User: My target is a DUF6894 domain-containing protein from Hyphomicrobiales, possibly just one domain of it. Where does my 85-residue minibinder sit?

Target: MFYLYFHCAGPGEILIDRNGTEVLDLIEARDWAVTLARALVESAYGTRDFSDWHVYVSDEDDDEMLLIPFSAVMPTIH

Starting binder: NPPPAGEMSPLRRLMAKIFIKKLREYRELKARGEVDIPIEEYEEREAKNLPPEAANYDVYFKSEKVGEMSPEELRAYLARLFAQN

Folding the sequences together gives this model.
Amino acid sequence: MFYLYFHCAGPGEILIDRNGTEVLDLIEARDWAVTLARALVESAYGTRDFSDWHVYVSDEDDDEMLLIPFSAVMPTIH
Amino acid sequence: NPPPAGEMSPLRRLMAKIFIKKLREYRELKARGEVDIPIEEYEEREAKNLPPEAANYDVYFKSEKVGEMSPEELRAYLARLFAQN
């Protein structure tokens, strides 16, 4: 059981998670980070490039737990 | 091994840590009753203590209800959040 904060950081921008989320393990943490990243990409309706964005996952001590690039969860459309 | 594509730059990682730490400091001070202003006002007051690169950073805060949102609600919320800026 982990209590983690899911931030999104890009060039000159950051979305800070003030509240955090309880997850069972790091597999669940990664699944939530993917969900958040996809929601953010979809919210822009293709008007923004997120390829240099990451989900930055920290614990309660602000130590980095996971770093998930948006490019890894959003394949290139051809 | 060369770094994989999409690796976060050292500067961007440092900036994320700085902003995250400032939020934690604010929360601790507010819980102790030592700060009684909104976080936006606190950030503006503290801006002079940040590296110059921070002056052009757009900082957003997720609603405390994000974990309770459906995927559709989350998408709509994020669209509104970024449209304000």
């Amino acid at each position: 059981m982990f209590y983690l904060y899911f931030h999104c950081a890009g060039p000159g921008e950051i979305l800070i998670d003030r509240n955090g989320t309880e997850v069972l393990d790091l597999i669940e943490a990664r699944d939530w980070a993917v969900t958040l990243a996809r929601a953010l990409v979809e919210s822009a309706y293709g008007t923004r490039d997120f390829s240099d964005w990451h989900v930055y996952v920290s614990d309660e001590d602000d130590d980095e737990m996971l770093l998930i690039p948006f490019s890894a969860v959003m394949p290139t459309i051809h | 091994n060369p770094p994989p594509a999409g690796e976060m730059s050292p500067l961007r990682r440092l900036m994320a840590k700085i902003f995250i730490k400032k939020l934690r400091e604010y929360r601790e001070l507010k819980a102790r009753g030592e700060v009684d202003i909104p976080i936006e006002e606190y950030e503006e007051r503290e801006a002079k203590n940040l590296p110059p690169e921070a002056a052009n950073y757009d900082v957003y805060f997720k609603s405390e209800k994000v974990g309770e949102m459906s995927p559709e609600e989350l998408r709509a919320y994020l669209a509104r959040l970024f449209a304000q800026n």

Advisor: It pairs with an exposed target strand, while its helices cover the neighbouring sheet and a helix. All structures and binding outcomes here are computed predictions, not measurements.

User: Take the start as the current lead. What do the binder substitutions I20Q and K62D do?

Advisor: Ile20 rests against target His7, Tyr56 and Asp62; Lys62 forms a salt bridge with target Asp17. The candidate is a poorer predicted binder, with no reliable pose. Lost packing or repulsion from Asp17 could be responsible.

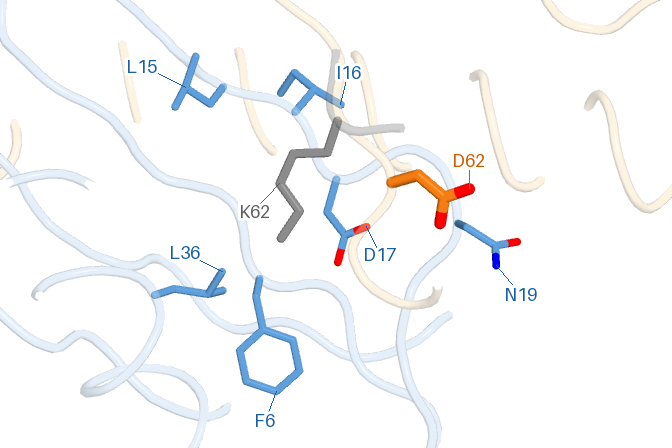
K62D near target Leu15 and Asp17, with the old side chain gray, the new orange and target residues blue. Only one of the repeated predictions is pictured each time, with dashes for its possible hydrogen bonds; only those that persist from model to model count as bonds in the text.

User: What about R12D with R13K?

Advisor: Arg12 touches target Gly10, Pro11 and Asp52, and Arg13 pairs with Glu64. This better predicted binder becomes the current lead. Asp12 keeps only Gly10, while Lys13 retains the salt bridge and reaches target Tyr56. These contacts don't clearly explain the gain.

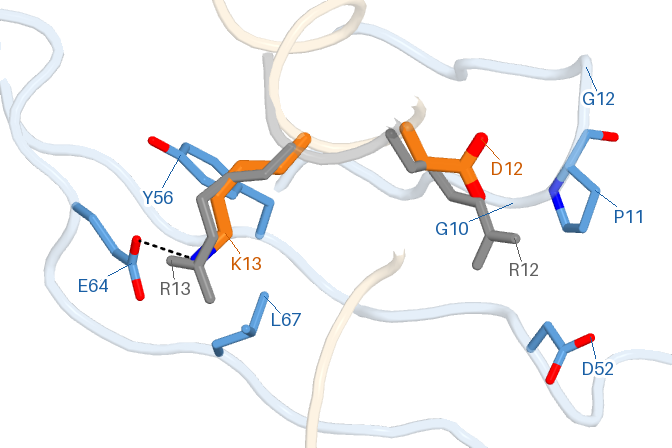
R12D and R13K near target Gly10, Tyr56 and Glu64.

User: And P4R, A16L, K17R and F82R?

Advisor: Pro4 has no lasting contact, Ala16 grazes the target, Lys17 meets its Tyr56, and Phe82 its Leu40 and Trp53. Predicted binding is about level, so none is kept. Leu16 adds packing and Arg17 hydrogen bonds, perhaps offset by Arg82 approaching target Arg48.

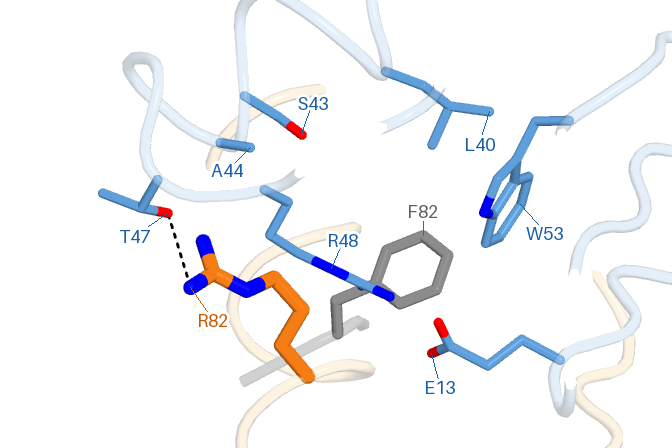
F82R near target Leu40, Arg48 and Trp53.

User: K62I alone?

Advisor: Lys62, on the binder's pairing strand, touches target Leu15 as well as Asp17. The result is a far better predicted binder and becomes the current lead. Ile62 gives up the salt bridge but keeps Leu15, and its backbone bonds to target Arg18 in addition to Ile16. Beta-branched side chains favor strands, which probably helps extend the pairing.

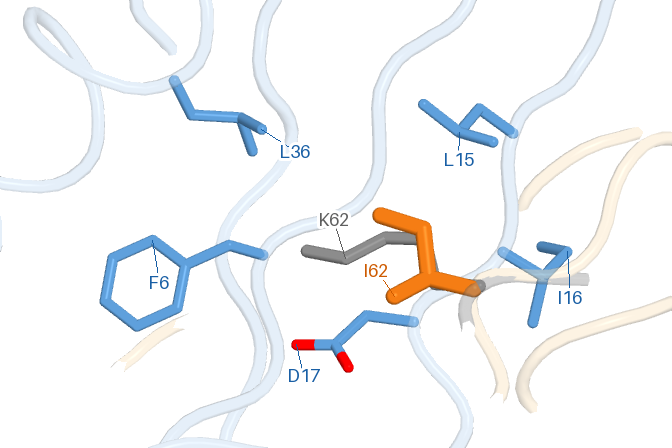
K62I beside target Leu15, Ile16 and Asp17.

User: How do I20P, E40N, I62V and R75K fare?

Advisor: Ile20 and Ile62 lie against the target's sheet; Glu40 and Arg75 pair with its Arg18 and Glu42. This is a far poorer predicted binder, lacking a dependable pose. Proline may disrupt the first helix, though no substitution is isolated.

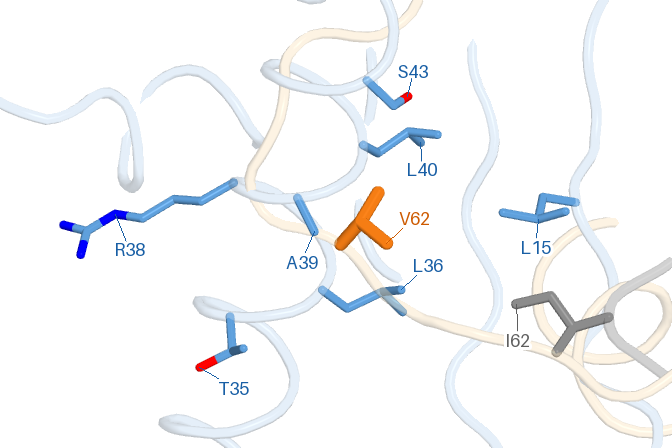
I62V, laid onto the earlier pose, near target Leu15 and Leu36.

User: What does G67S do?

Advisor: Gly67, in a loop, skims target Thr21 and Trp32. Predicted binding hardly moves, and the current lead stays. Ser67 contacts both and hydrogen-bonds to Thr21, apparently for little benefit.

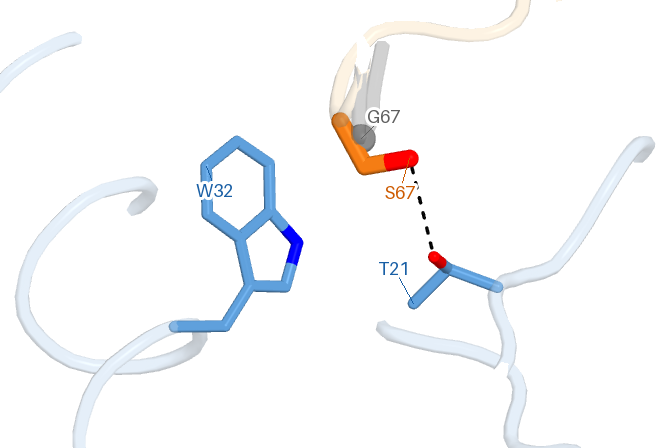
G67S beside target Thr21 and Trp32.

User: And D58T?

Advisor: Asp58 makes backbone bonds to target Gly12 and Ile14, near the like-charged Glu13. The candidate is a comparable predicted binder and is set aside. Thr58 keeps those bonds without the charge, suggesting that the repulsion costs little.

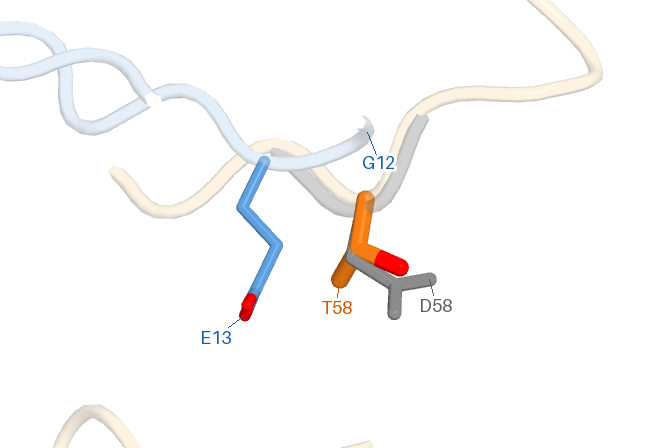
D58T beside target Gly12 and Glu13.

User: D12A?

Advisor: Asp12 lies against target Gly10. Replacing it gives a poorer predicted binder. Ala12 only brushes target Ala9 and Ile14, and binder Phe19 and Ile20 lose some packing, so aspartate may help position the first helix.

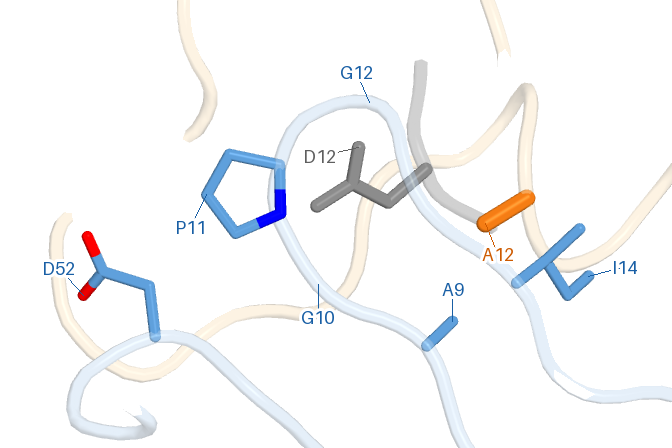
D12A near target Ala9, Gly10 and Ile14.

User: Suppose E43F, D58K, Y60R and G67S come together?

Advisor: Glu43 pairs with target Arg18, Asp58 and Tyr60 bond to the target strand, and Gly67 makes scant contact. Together they yield a better predicted binder, now the current lead. Phe43 covers target Ile16, Arg60 forms a salt bridge with Glu13, Lys58 keeps the backbone bonds, and Ser67 meets Thr21 and Trp32. Nonpolar packing and charge matching may both help; G67S alone does little.

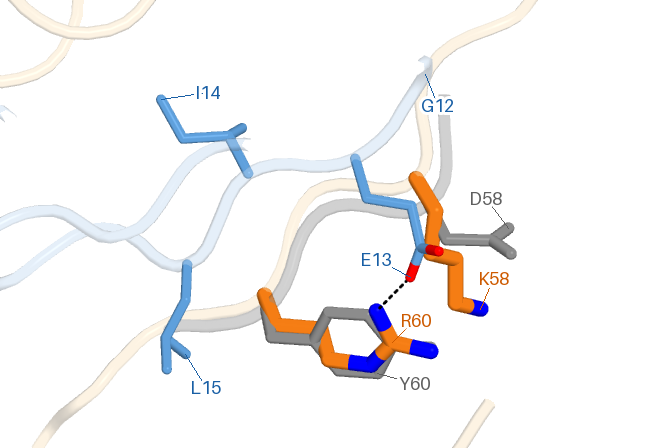
Y60R and D58K near target Glu13 and Ile14.

User: What about K13R?

Advisor: Lys13 pairs with target Glu64. The predicted binding is similar, so lysine stays. Arg13 makes the same salt bridge, which suggests that R12D drives the earlier paired gain.

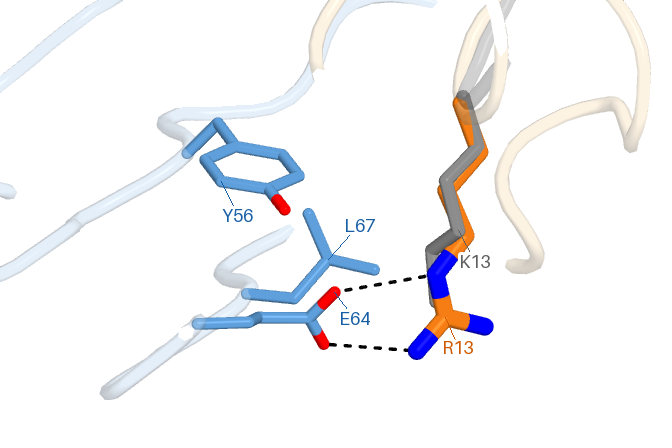
K13R near target Tyr56 and Glu64.

User: I62L with L74H?

Advisor: Ile62 touches target Leu15, and Leu74 touches target Ala39. The pair makes a poorer predicted binder. Leu62 keeps the backbone bonds, and His74 also reaches target Trp32 and Leu36. Leucine's weaker strand preference, or polar histidine on a nonpolar patch, could explain it.

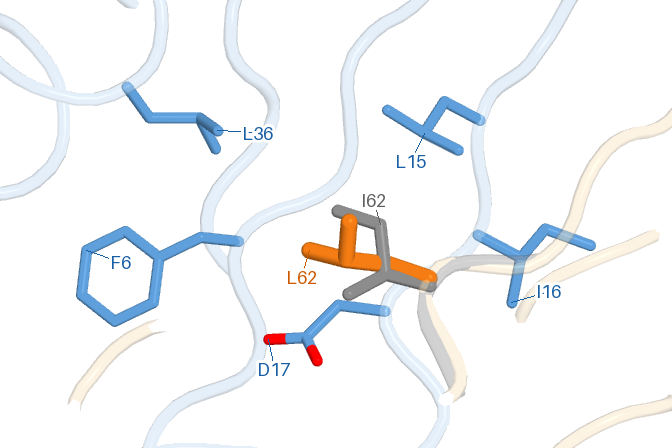
I62L beside target Leu15 and Asp17.

User: How does K17M compare?

Advisor: Lys17 leans on target Tyr56. The candidate is an equivalent predicted binder and is not kept. Met17 meets the same ring, so the charge seems dispensable.

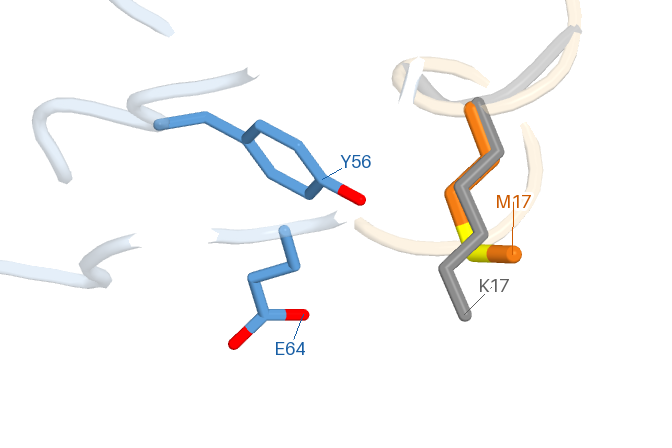
K17M near target Tyr56 and Glu64.

User: And K58R with L78F?

Advisor: Lys58 bonds through its backbone, while Leu78 sits on target Ala39 and Leu40. Predicted binding holds steady, as does the current lead. Arg58 preserves the bonds and Phe78 adds target Leu15 and Leu36, but leucine appears sufficient.

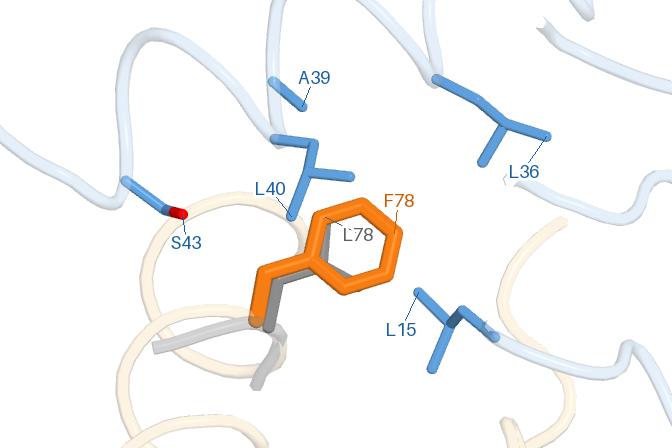
L78F among target Leu15, Leu36, Ala39 and Leu40.

User: What happens with L23A and F82L?

Advisor: Leu23 contacts target Ile16 and Arg18; Phe82 contacts target Leu40, Arg48 and Trp53. This candidate is a better predicted binder and takes over as the current lead. Ala23 keeps Ile16 and Leu82 keeps Leu40, while binder Phe61 and Ser63 gain contacts with Arg18. Smaller side chains may let the strand settle closer, though their contributions can't be separated.

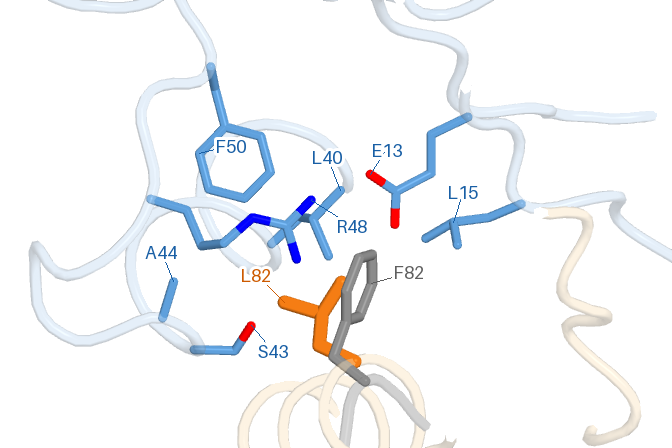
F82L near target Leu40 and Arg48.

User: D12E plus A16V?

Advisor: Asp12 now only grazes the target loop around Pro11, and Ala16 its Ile14 and Tyr56. There is no real change in predicted binding, so neither carries forward. Glu12 remains peripheral and acidic; Val16 packs against Ile14 and Tyr56 without evident benefit.

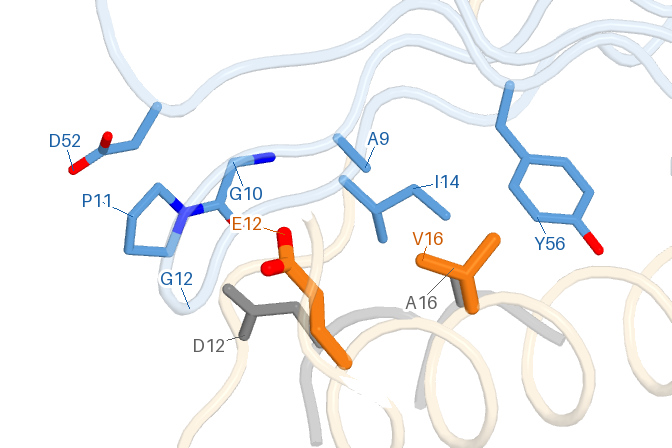
A16V and D12E near target Pro11, Ile14 and Tyr56.

User: K58T and R60Y?

Advisor: Lys58 touches target Glu13, and Arg60 pairs with it while lying near target Arg48. This is a similar predicted binder, leaving the current lead in place. Tyr60 hydrogen-bonds to Glu13 and touches target Leu15. Both positions keep their backbone bonds, which probably matter more than charge.

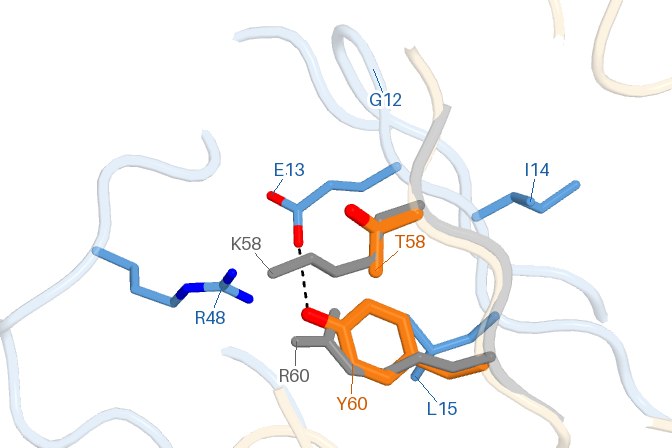
R60Y and K58T near target Glu13, Leu15 and Arg48.

User: What about S67F?

Advisor: Ser67 meets target Thr21 and Trp32. Predicted binding is much the same, and serine stays. Phe67 also reaches target Phe6 and Leu36, so this loop position seems indifferent to size.

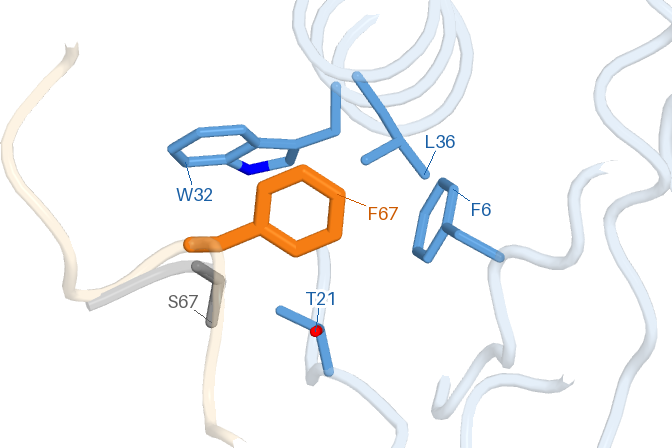
S67F among target Phe6, Thr21, Trp32 and Leu36.

User: A16L with I39V?

Advisor: Ala16 has little contact, and Ile39 touches target Arg18. Neither a better nor a poorer predicted binder results, so both are dropped. Val39 keeps Arg18 and Leu16 meets target His7, Ile14 and Tyr56. Binder Ala23 and Phe43 lose target Ile16, possibly cancelling any gain.

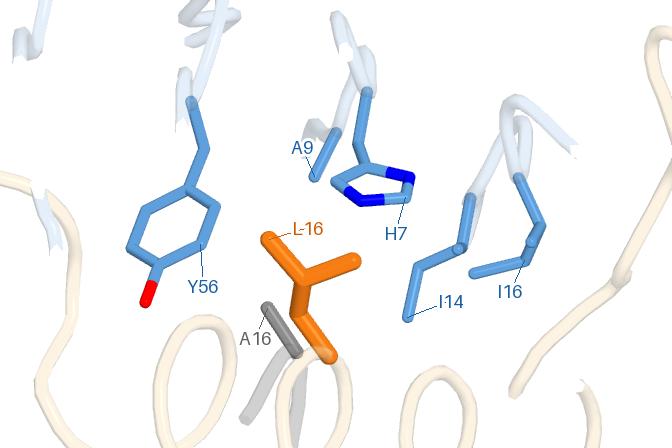
A16L near target His7, Ile14 and Tyr56.

User: And F19L, P38S, I39V and S63D?

Advisor: Phe19 touches target Ile14, Ile39 and Ser63 touch target Arg18, and Pro38 has no stable contact. Predicted binding is on a par with the current lead, which stays. Ser38 and Val39 behave like their predecessors. Asp63 forms a salt bridge with Arg18, perhaps balancing looser packing by Leu19.

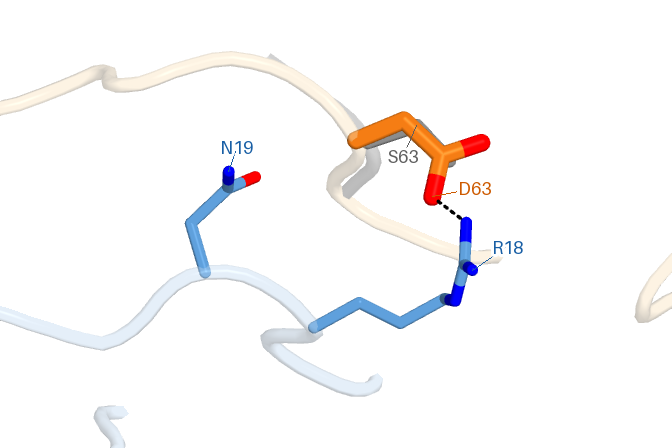
S63D beside target Arg18 and Asn19.

User: Which candidate is best overall?

Advisor: The one carrying R12D, R13K, L23A, E43F, D58K, Y60R, K62I, G67S and F82L, a far better predicted binder than the start.

Its sequence: NPPPAGEMSPLDKLMAKIFIKKAREYRELKARGEVDIPIEEYFEREAKNLPPEAANYKVRFISEKVSEMSPEELRAYLARLLAQN

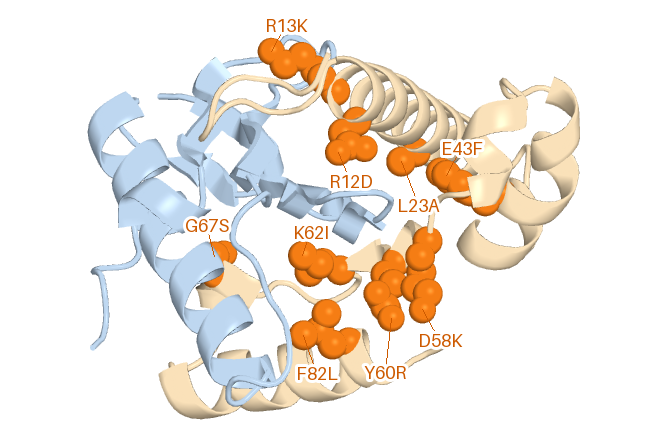
The final complex, with the target pale blue, the binder pale orange and side chains that differ from the start as orange spheres.

User: What does this target want from a binder?

Advisor: The predictions favor a binder strand at positions 58 to 62 that pairs with the target backbone from Gly12 to Arg18. Isoleucine at 62 is the clearest single gain, while 58 and 60 accept varied side chains.

In the binder's first helix, they favor an acidic residue at 12, a positive one at 13 facing target Glu64, and Ile20 against the sheet. Binder Leu74, Leu78 and Leu82 supply nonpolar cover for target Ala39 and Leu40. A small residue at 23 and an aromatic at 43 suit target Ile16, though both are supported only in combinations.

Avoid alanine at 12 and, less certainly, proline or glutamine at 20, aspartate or leucine at 62, and histidine at 74. Extra bulk at 16, 67 or 78 adds contacts without evident gain in predicted binding.